# Side-chain changes in a minibinder against an L-xylulose reductase-like protein

The target is an L-xylulose reductase-like protein from jawed vertebrates (Gnathostomata), possibly a single domain of it: MTLVTRKYRLGNTVLAYCMSKSAIDQFTRCVALELASQQVRVNAVCPGVIITEVHKRAGLDEDQYAQFLEKCKVTHALGRPGEVEEVAHAIAFLASDAATFITGVNLPVDGGRHAMCPR

The starting design is a 90-residue minibinder: MSLMERLARDAKDFLEAALGFEDVSDSEPYRDPSGNEVDRVRLRSEDAELEVMMIKLPDGNFIIFIMLRDKDEGEWYLPTIVLVLADPAQ

Predicted structure:
Amino acid sequence: MTLVTRKYRLGNTVLAYCMSKSAIDQFTRCVALELASQQVRVNAVCPGVIITEVHKRAGLDEDQYAQFLEKCKVTHALGRPGEVEEVAHAIAFLASDAATFITGVNLPVDGGRHAMCPR
Amino acid sequence: MSLMERLARDAKDFLEAALGFEDVSDSEPYRDPSGNEVDRVRLRSEDAELEVMMIKLPDGNFIIFIMLRDKDEGEWYLPTIVLVLADPAQ
């Protein structure tokens, strides 16, 4: 399989991203534990690709938009980008009284991308 | 020191020490038109740039956006959004 090796940047960029992501996840948990005695909850939302007004309006031509959607089909298990409202609903839930016993979590809102990403 | 300031420092110190990022920020905290207090820290390594934007809401809760980008000015990777919520529950 040659495509992966030809354009693969396994070095500092990919590693730095993965390490930064893991560090942020752990930071969220640690801060949540530290602040729990003060009744402060700390949670994170990790969106996948989210379609915005730029994507929906004159920011992309028809071909660019189609390529964007095709990429989302293969990078998200639900086969599409998310909507801003889908992320906003998750944020609203975590901020609400329905989530008062939830702290220290990282909530993917990514159409299953987190479960598909082998790297 | 406020909670926001301490969390910003701790996140910055960790990213600098563990991952080799250097603080390249050139801004001070400011208040946006909606009344939120905003602080931004920009960090740079040999291969990547990271921006941590902290937004303190008027009610005392705050949101942290953490964005990573390839140093070749590629697309920003998907952000992590951290919610710090001082629940007013009794």

The site has two parts. A target helix running through Tyr17, Ala23, Ile24, Phe27 and Val31 meets the binder's first helix and fourth strand. Beside it, the target strand from Arg41 to Val45 pairs with the binder's fifth strand through backbone hydrogen bonds, and binder side chains reach across to target Ile91, Leu94 and Ala95.

All structures and effects on binding here are computed, not measured. Each trial starts from the best design so far, the incumbent, and is compared with it.

## Trial 1: methionine in place of Ile66

The predicted outcome of this change is essentially the same engagement of the target. On the binder's fourth strand, Ile66 rests against target Ile24. The longer methionine keeps that contact and reaches target Phe27, while binder Asp70 loses touch with target Thr13. The extra reach brings no net benefit, and Ile66 stays.

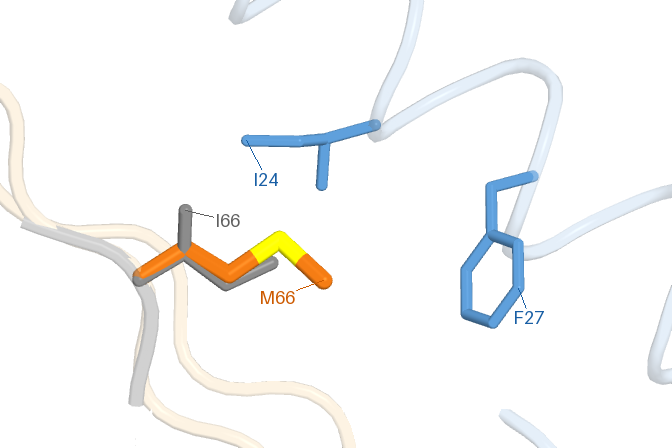
Methionine in place of binder Ile66 beside target Ile24 and Phe27, with the old side chain gray, the new one orange and target residues blue. These views use one predicted model apiece and draw its polar contacts as dashes; the text counts only contacts that most of the models share.

## Trial 2: glutamine in place of Phe21, arginine in place of Ile66, glutamate in place of Asp72

Under these changes, predicted affinity moves sharply downward. In the incumbent, binder Phe21 grazes target Ser20, binder Ile66 meets target Ile24, and binder Asp72 forms a salt bridge with target Arg9. The variant cannot be placed reliably on the target, so its contacts are unknown. A charged arginine facing a hydrophobic patch is a plausible cause, but the trial does not isolate it. None of the changes is kept.

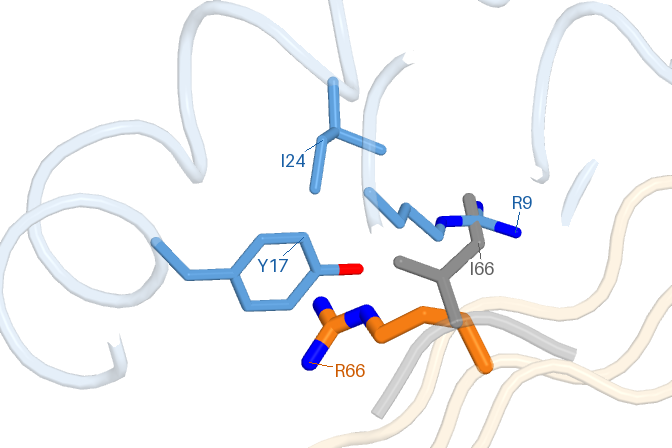
Arginine in place of binder Ile66, with target Arg9, Tyr17 and Ile24.

## Trial 3: aspartate in place of Leu85

This variant comes out near parity in predicted affinity. On the binder's fifth strand, aspartate trades leucine's contact with target Ala95 for a salt bridge to target Arg41, keeping the backbone hydrogen bond to that arginine. Binder Leu78 also leaves target Gly48 and Val49. Gains and losses may cancel, and Leu85 remains.

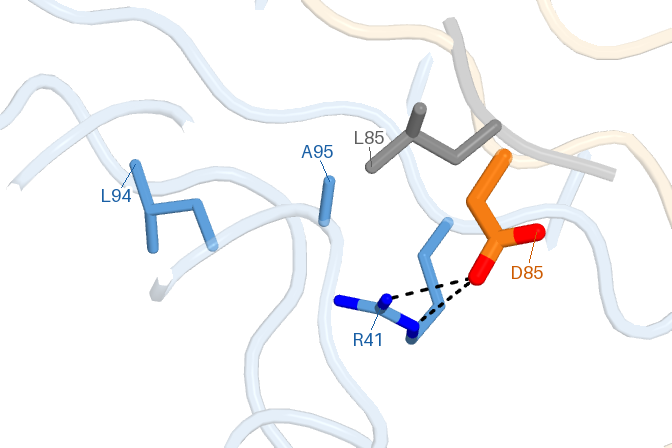
Aspartate in place of binder Leu85, with target Arg41, Leu94 and Ala95.

## Trial 4: leucine in place of Asp70

With leucine here, the modelled association seems to hold. Asp70, on the binder's fourth strand, touches target Thr13, whereas leucine spreads over target Ala16 and Tyr17 as well. Additional hydrophobic contact at this end of the target helix appears to be worth little, so the incumbent stands.

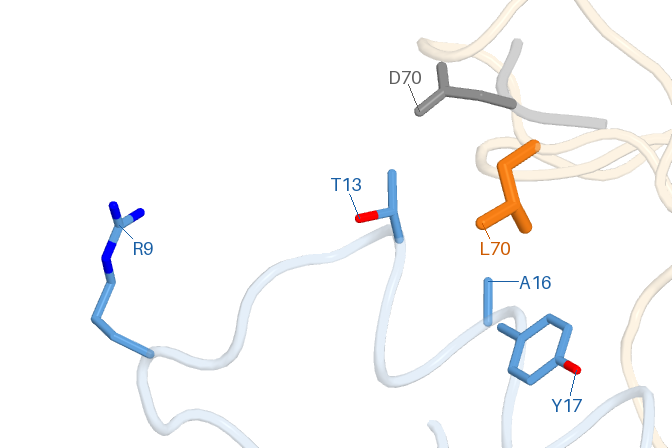
Leucine in place of binder Asp70, with target Thr13, Ala16 and Tyr17.

## Trial 5: methionine in place of Phe14

Following this change, the complex shows improved predicted binding. Phe14, on the binder's first helix, contacts target Ala23. Methionine keeps that contact and adds target Phe27, perhaps because a flexible chain can settle against the ring where a rigid one cannot. In a binder loop, Pro79 takes over from Tyr77 against target Tyr17, and binder Leu78 loses its contacts. Met14 is carried forward.

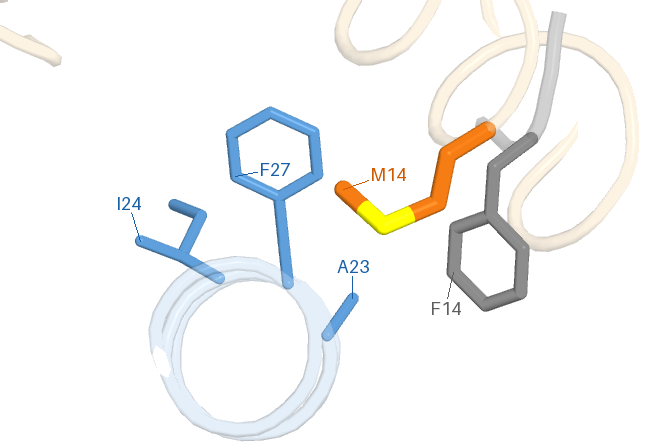
Methionine in place of binder Phe14, with target Ala23, Ile24 and Phe27.

## Trial 6: proline in place of Asp87

The computed outcome of proline at this position is no appreciable change in binding. Asp87, in the loop after the binder's fifth strand, has no stable partner in the incumbent. Proline lies against target Gln39 and Val40, but this peripheral contact seems to add little, and it is not adopted.

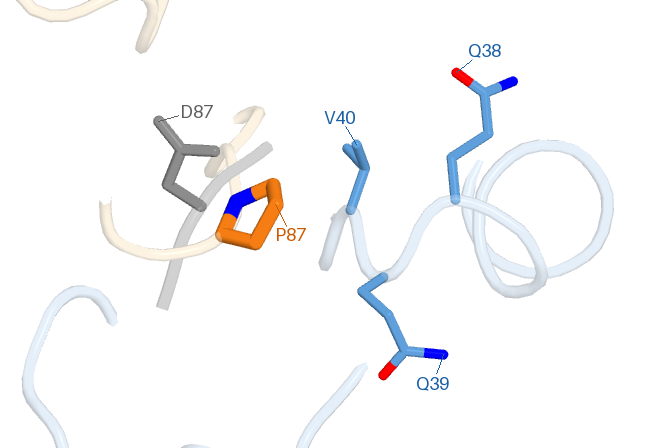
Proline in place of binder Asp87, with target Gln38, Gln39 and Val40.

## Trial 7: threonine in place of Leu83

Under this change, the expected affinity drops. Binder Leu83 does two jobs: its backbone pairs with target Asn43, and its side chain nestles against target Ile91 and Leu94. Threonine does neither here, only brushing the target strand. In this incumbent, the smaller, more polar side chain may leave the strand pairing poorly supported. Leu83 stays.

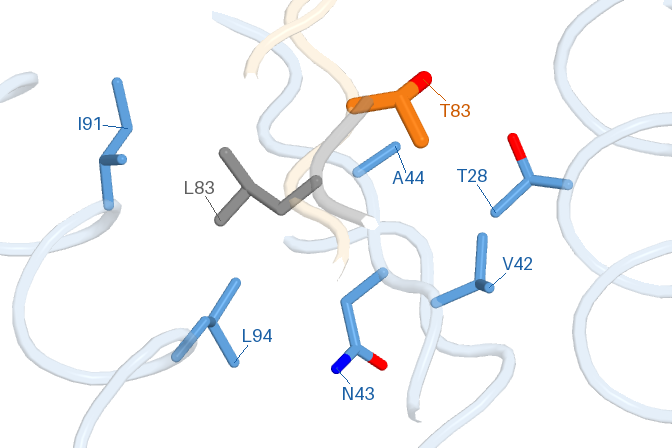
Threonine in place of binder Leu83, with target Asn43, Ile91 and Leu94.

## Trial 8: asparagine in place of Leu85

The asparagine variant is predicted to be about level with the incumbent. The backbone bond to target Arg41 persists, and the new amide hydrogen-bonds to the backbone of target Ala95, which leucine simply leans on. Nearby, binder Leu83 exchanges target Ile91 for Ala95. Position 85 again tolerates a polar residue with the pairing intact, but the change is not kept.

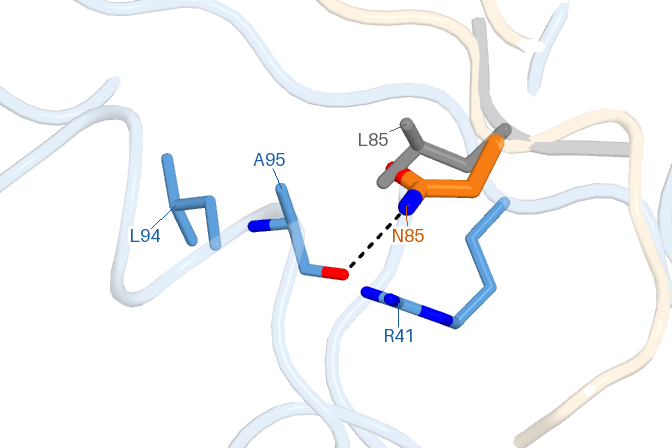
Asparagine in place of binder Leu85, with target Arg41, Leu94 and Ala95.

## Trial 9: tryptophan in place of Met14, alanine in place of Leu68, glutamine in place of Asp70

With these changes, the modelled association seems to deteriorate badly. Binder Trp14 keeps target Phe27 but swaps target Ala23 for Gln26. Binder Ala68 loses leucine's contact with target Tyr17, while binder Gln70 still touches target Thr13. The bulky indole, the gap left by alanine or both could be responsible, but their effects cannot be separated. The incumbent stands.

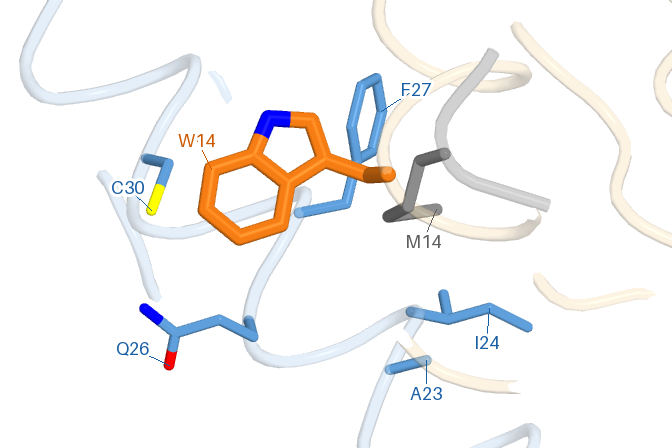
Tryptophan in place of binder Met14, with target Ala23, Gln26 and Phe27.

## Trial 10: glutamine in place of Ala86

Following this change, computed binding is about the same. Ala86, at the end of the binder's fifth strand, only skims target Gln39 and Val40. The longer glutamine makes fuller contact with that valine, apparently too little to matter at the rim of the site. Ala86 remains.

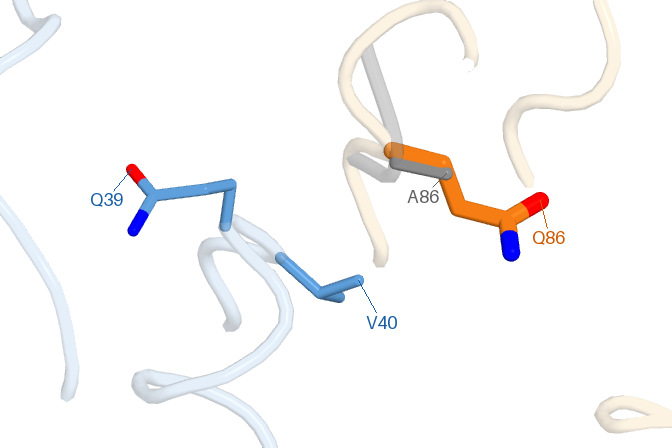
Glutamine in place of binder Ala86, with target Gln39 and Val40.

## Trial 11: arginine in place of Asp10, isoleucine in place of Met14, phenylalanine in place of Leu15

The predicted outcome of these changes is better engagement of the target. All lie on the binder's first helix. Asp10 sits near the like charge of target Glu34, whereas arginine forms a salt bridge with it and rests on target Val31. Binder Ile14 contacts target Phe27 and Cys30, giving up Ala23. Binder Phe15 covers target Ala23 and Ile24, where leucine has no lasting contact.

The binder also shifts, bringing its Ile64 and Ile66 against target Phe27, though its Leu83 leaves target Leu94. Matched charges and fuller hydrophobic coverage are both reasonable explanations, and no single change can take the credit. All three are carried forward.

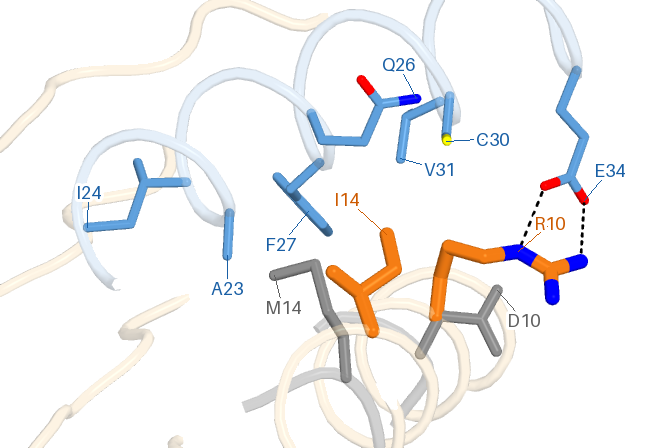
Isoleucine in place of binder Met14 and arginine in place of binder Asp10, with target Phe27, Cys30, Val31 and Glu34.

## Trial 12: glutamine in place of Asp72

Under this change, predicted affinity hardly moves. In the current incumbent, the binder's loop residue Asp72 only grazes target Lys7, and glutamine is just as loosely placed near target Thr13. Binder Asp70 loses a hydrogen bond to that threonine at no evident cost. The charge at position 72 seems dispensable here, but Asp72 stays.

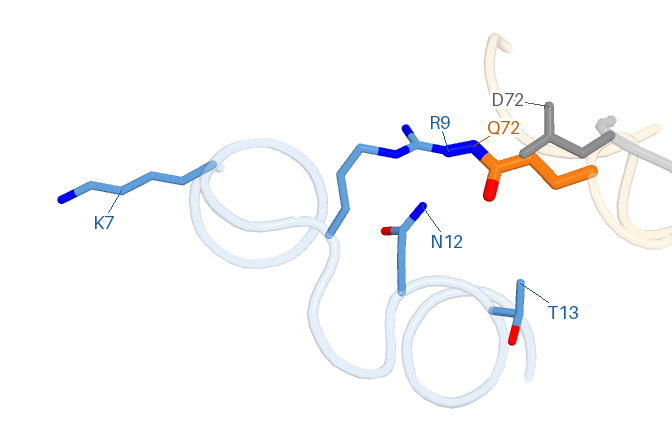
Glutamine in place of binder Asp72, with target Lys7, Arg9 and Thr13.

## Trial 13: serine in place of Val82

The serine variant gives a loss in predicted affinity. Both side chains, on the binder's fifth strand, make only glancing contact around target Thr28, Asn43 and Ala44, so direct contacts do not explain it. Elsewhere, binder Thr80 loses its hydrogen bond to target Lys21, and binder Leu19 parts from target Ser20. Valine favors strand conformations and may help hold the binder in shape. It is retained.

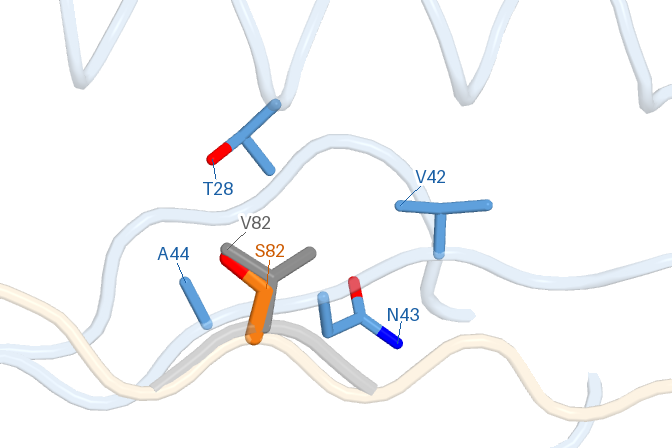
Serine in place of binder Val82, with target Thr28, Val42, Asn43 and Ala44.

## Trial 14: valine in place of Leu85

With valine here, the modelled association seems to improve. Its own contacts match leucine's: a backbone bond to target Arg41 and packing against target Ala95. The gains are next door, where binder Leu83 recovers target Leu94 and binder Asp87 forms a salt bridge with target Arg41, although binder Leu7 leaves target Val31. A beta-branched residue may steady the strand and so position its neighbors. Val85 joins the incumbent.

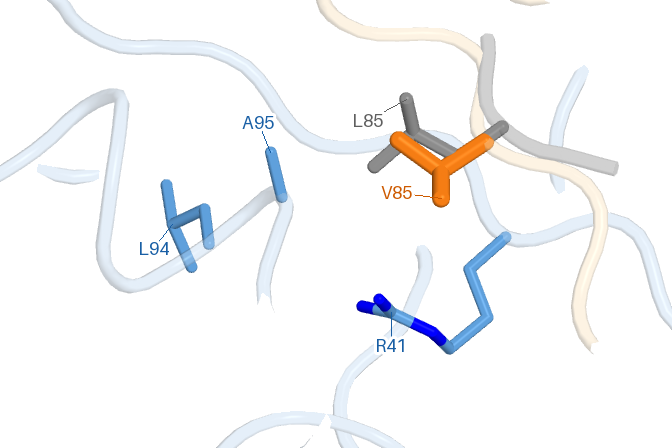
Valine in place of binder Leu85, with target Arg41, Leu94 and Ala95.

## Trial 15: threonine in place of Ile66, histidine in place of Asp70, glutamate in place of Asp87

Following these changes, the complex shows impaired predicted binding. Binder Thr66 keeps target Ile24 but loses Phe27, and binder His70 still meets target Thr13. Binder Glu87 gives up aspartate's backbone bond to target Gln39 and salt bridge to target Arg41, ending up near the like charge of target Asp97. Thinner packing and charge repulsion may both contribute. None of the changes is kept.

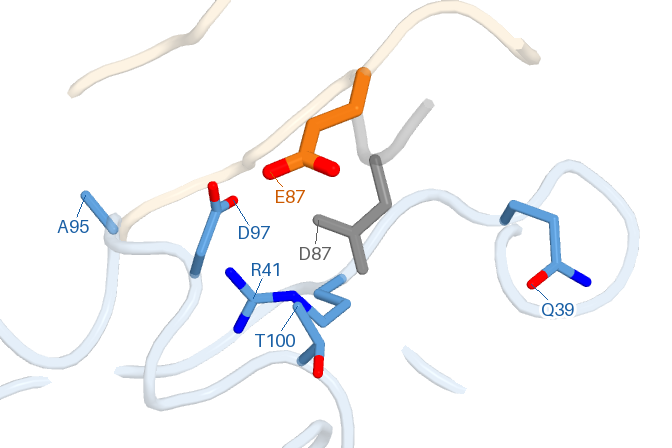
Glutamate in place of binder Asp87, with target Gln39, Arg41 and Asp97.

## Trial 16: phenylalanine in place of Leu83

The computed outcome of this change is much the same binding. Phenylalanine preserves the backbone bond to target Asn43 and the contact with target Ile91, while exchanging target Leu94 for Ala95. There seems to be room for a larger hydrophobic residue but no reward for it, and Leu83 stays.

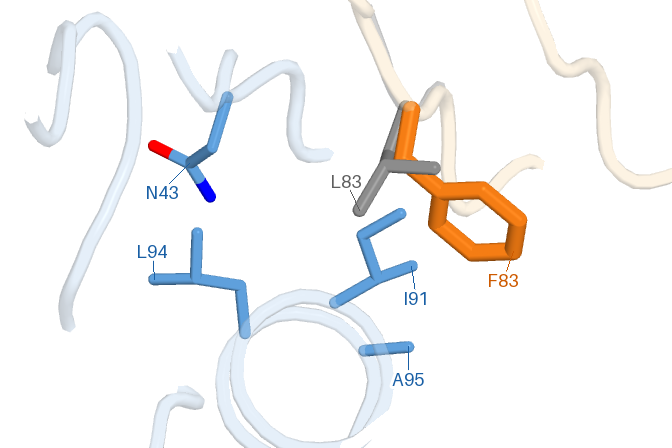
Phenylalanine in place of binder Leu83, with target Asn43, Ile91, Leu94 and Ala95.

## Trial 17: alanine in place of Leu19, threonine in place of Leu83, proline in place of Asp87

Under these changes, expected affinity stays roughly where it is. Binder Ala19 largely withdraws from target Met19, Ser20 and Ala23, while binder Phe21 picks up that serine and binder Phe15 reaches target Phe27. Binder Pro87 trades aspartate's polar bonds for packing against target Gln39 and Val40.

Binder Thr83 loses leucine's hydrophobic contacts but, unlike in trial 7, keeps the backbone pairing with target Asn43 and also hydrogen-bonds to that backbone through its side chain. This may be why threonine is tolerated now, though the incumbent and accompanying changes differ too. The incumbent stands.

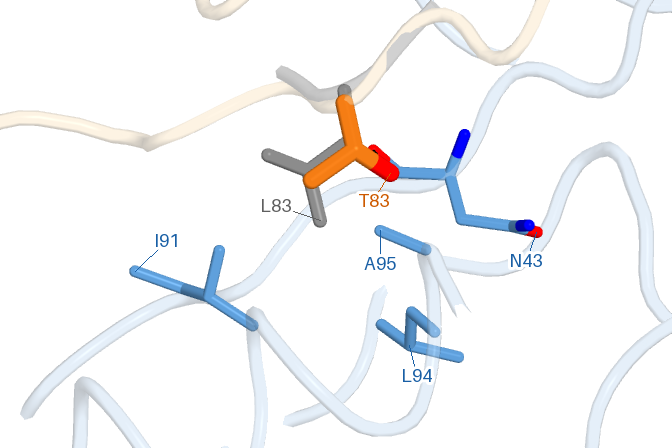
Threonine in place of binder Leu83, with target Asn43, Ile91, Leu94 and Ala95.

## The resulting design and what the target wants

The best design comes from trial 14 and carries Arg10, Ile14, Phe15 and Val85: MSLMERLARRAKDIFEAALGFEDVSDSEPYRDPSGNEVDRVRLRSEDAELEVMMIKLPDGNFIIFIMLRDKDEGEWYLPTIVLVVADPAQ

It is predicted to bind far better than the starting design, and its interface is modelled with confidence.

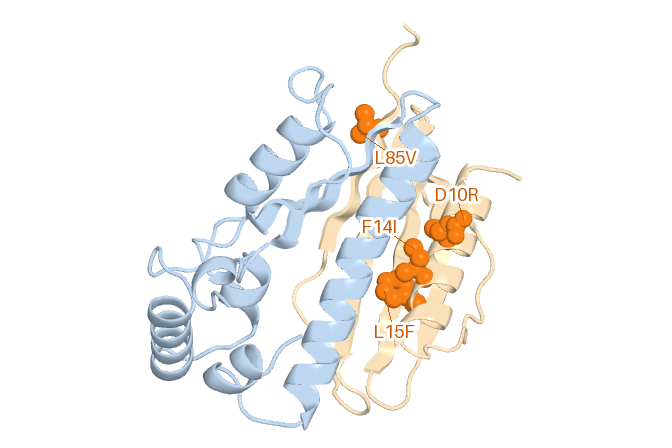
The final complex, with the target pale blue, the binder pale orange and side chains that differ from the start as orange spheres.

The predictions favor broad hydrophobic coverage of target Ala23, Ile24, Phe27 and Cys30, supplied by binder Ile14 and Phe15 from the helix and Ile64 and Ile66 from the sheet. On either side, they favor a positive residue at binder position 10 facing target Glu34, and retaining binder Leu68 against target Tyr17. Much of this evidence comes from grouped changes.

Along the target strand, they favor intact backbone pairing from binder positions 81, 83 and 85 to target Val45, Asn43 and Arg41. On the binder, that goes with valine at 82 and 85, leucine or phenylalanine as the safer choice at 83, and aspartate at 87, where proline is also tolerated.

The binder changes to avoid are serine at 82 and, depending on context, threonine at 83. Charged or polar residues at 66, tryptophan at 14, alanine at 68 and glutamate at 87 are suspect, though each appears only in an unfavorable combination. Extra contact at the rim, from binder position 70 or 86, brings no predicted gain.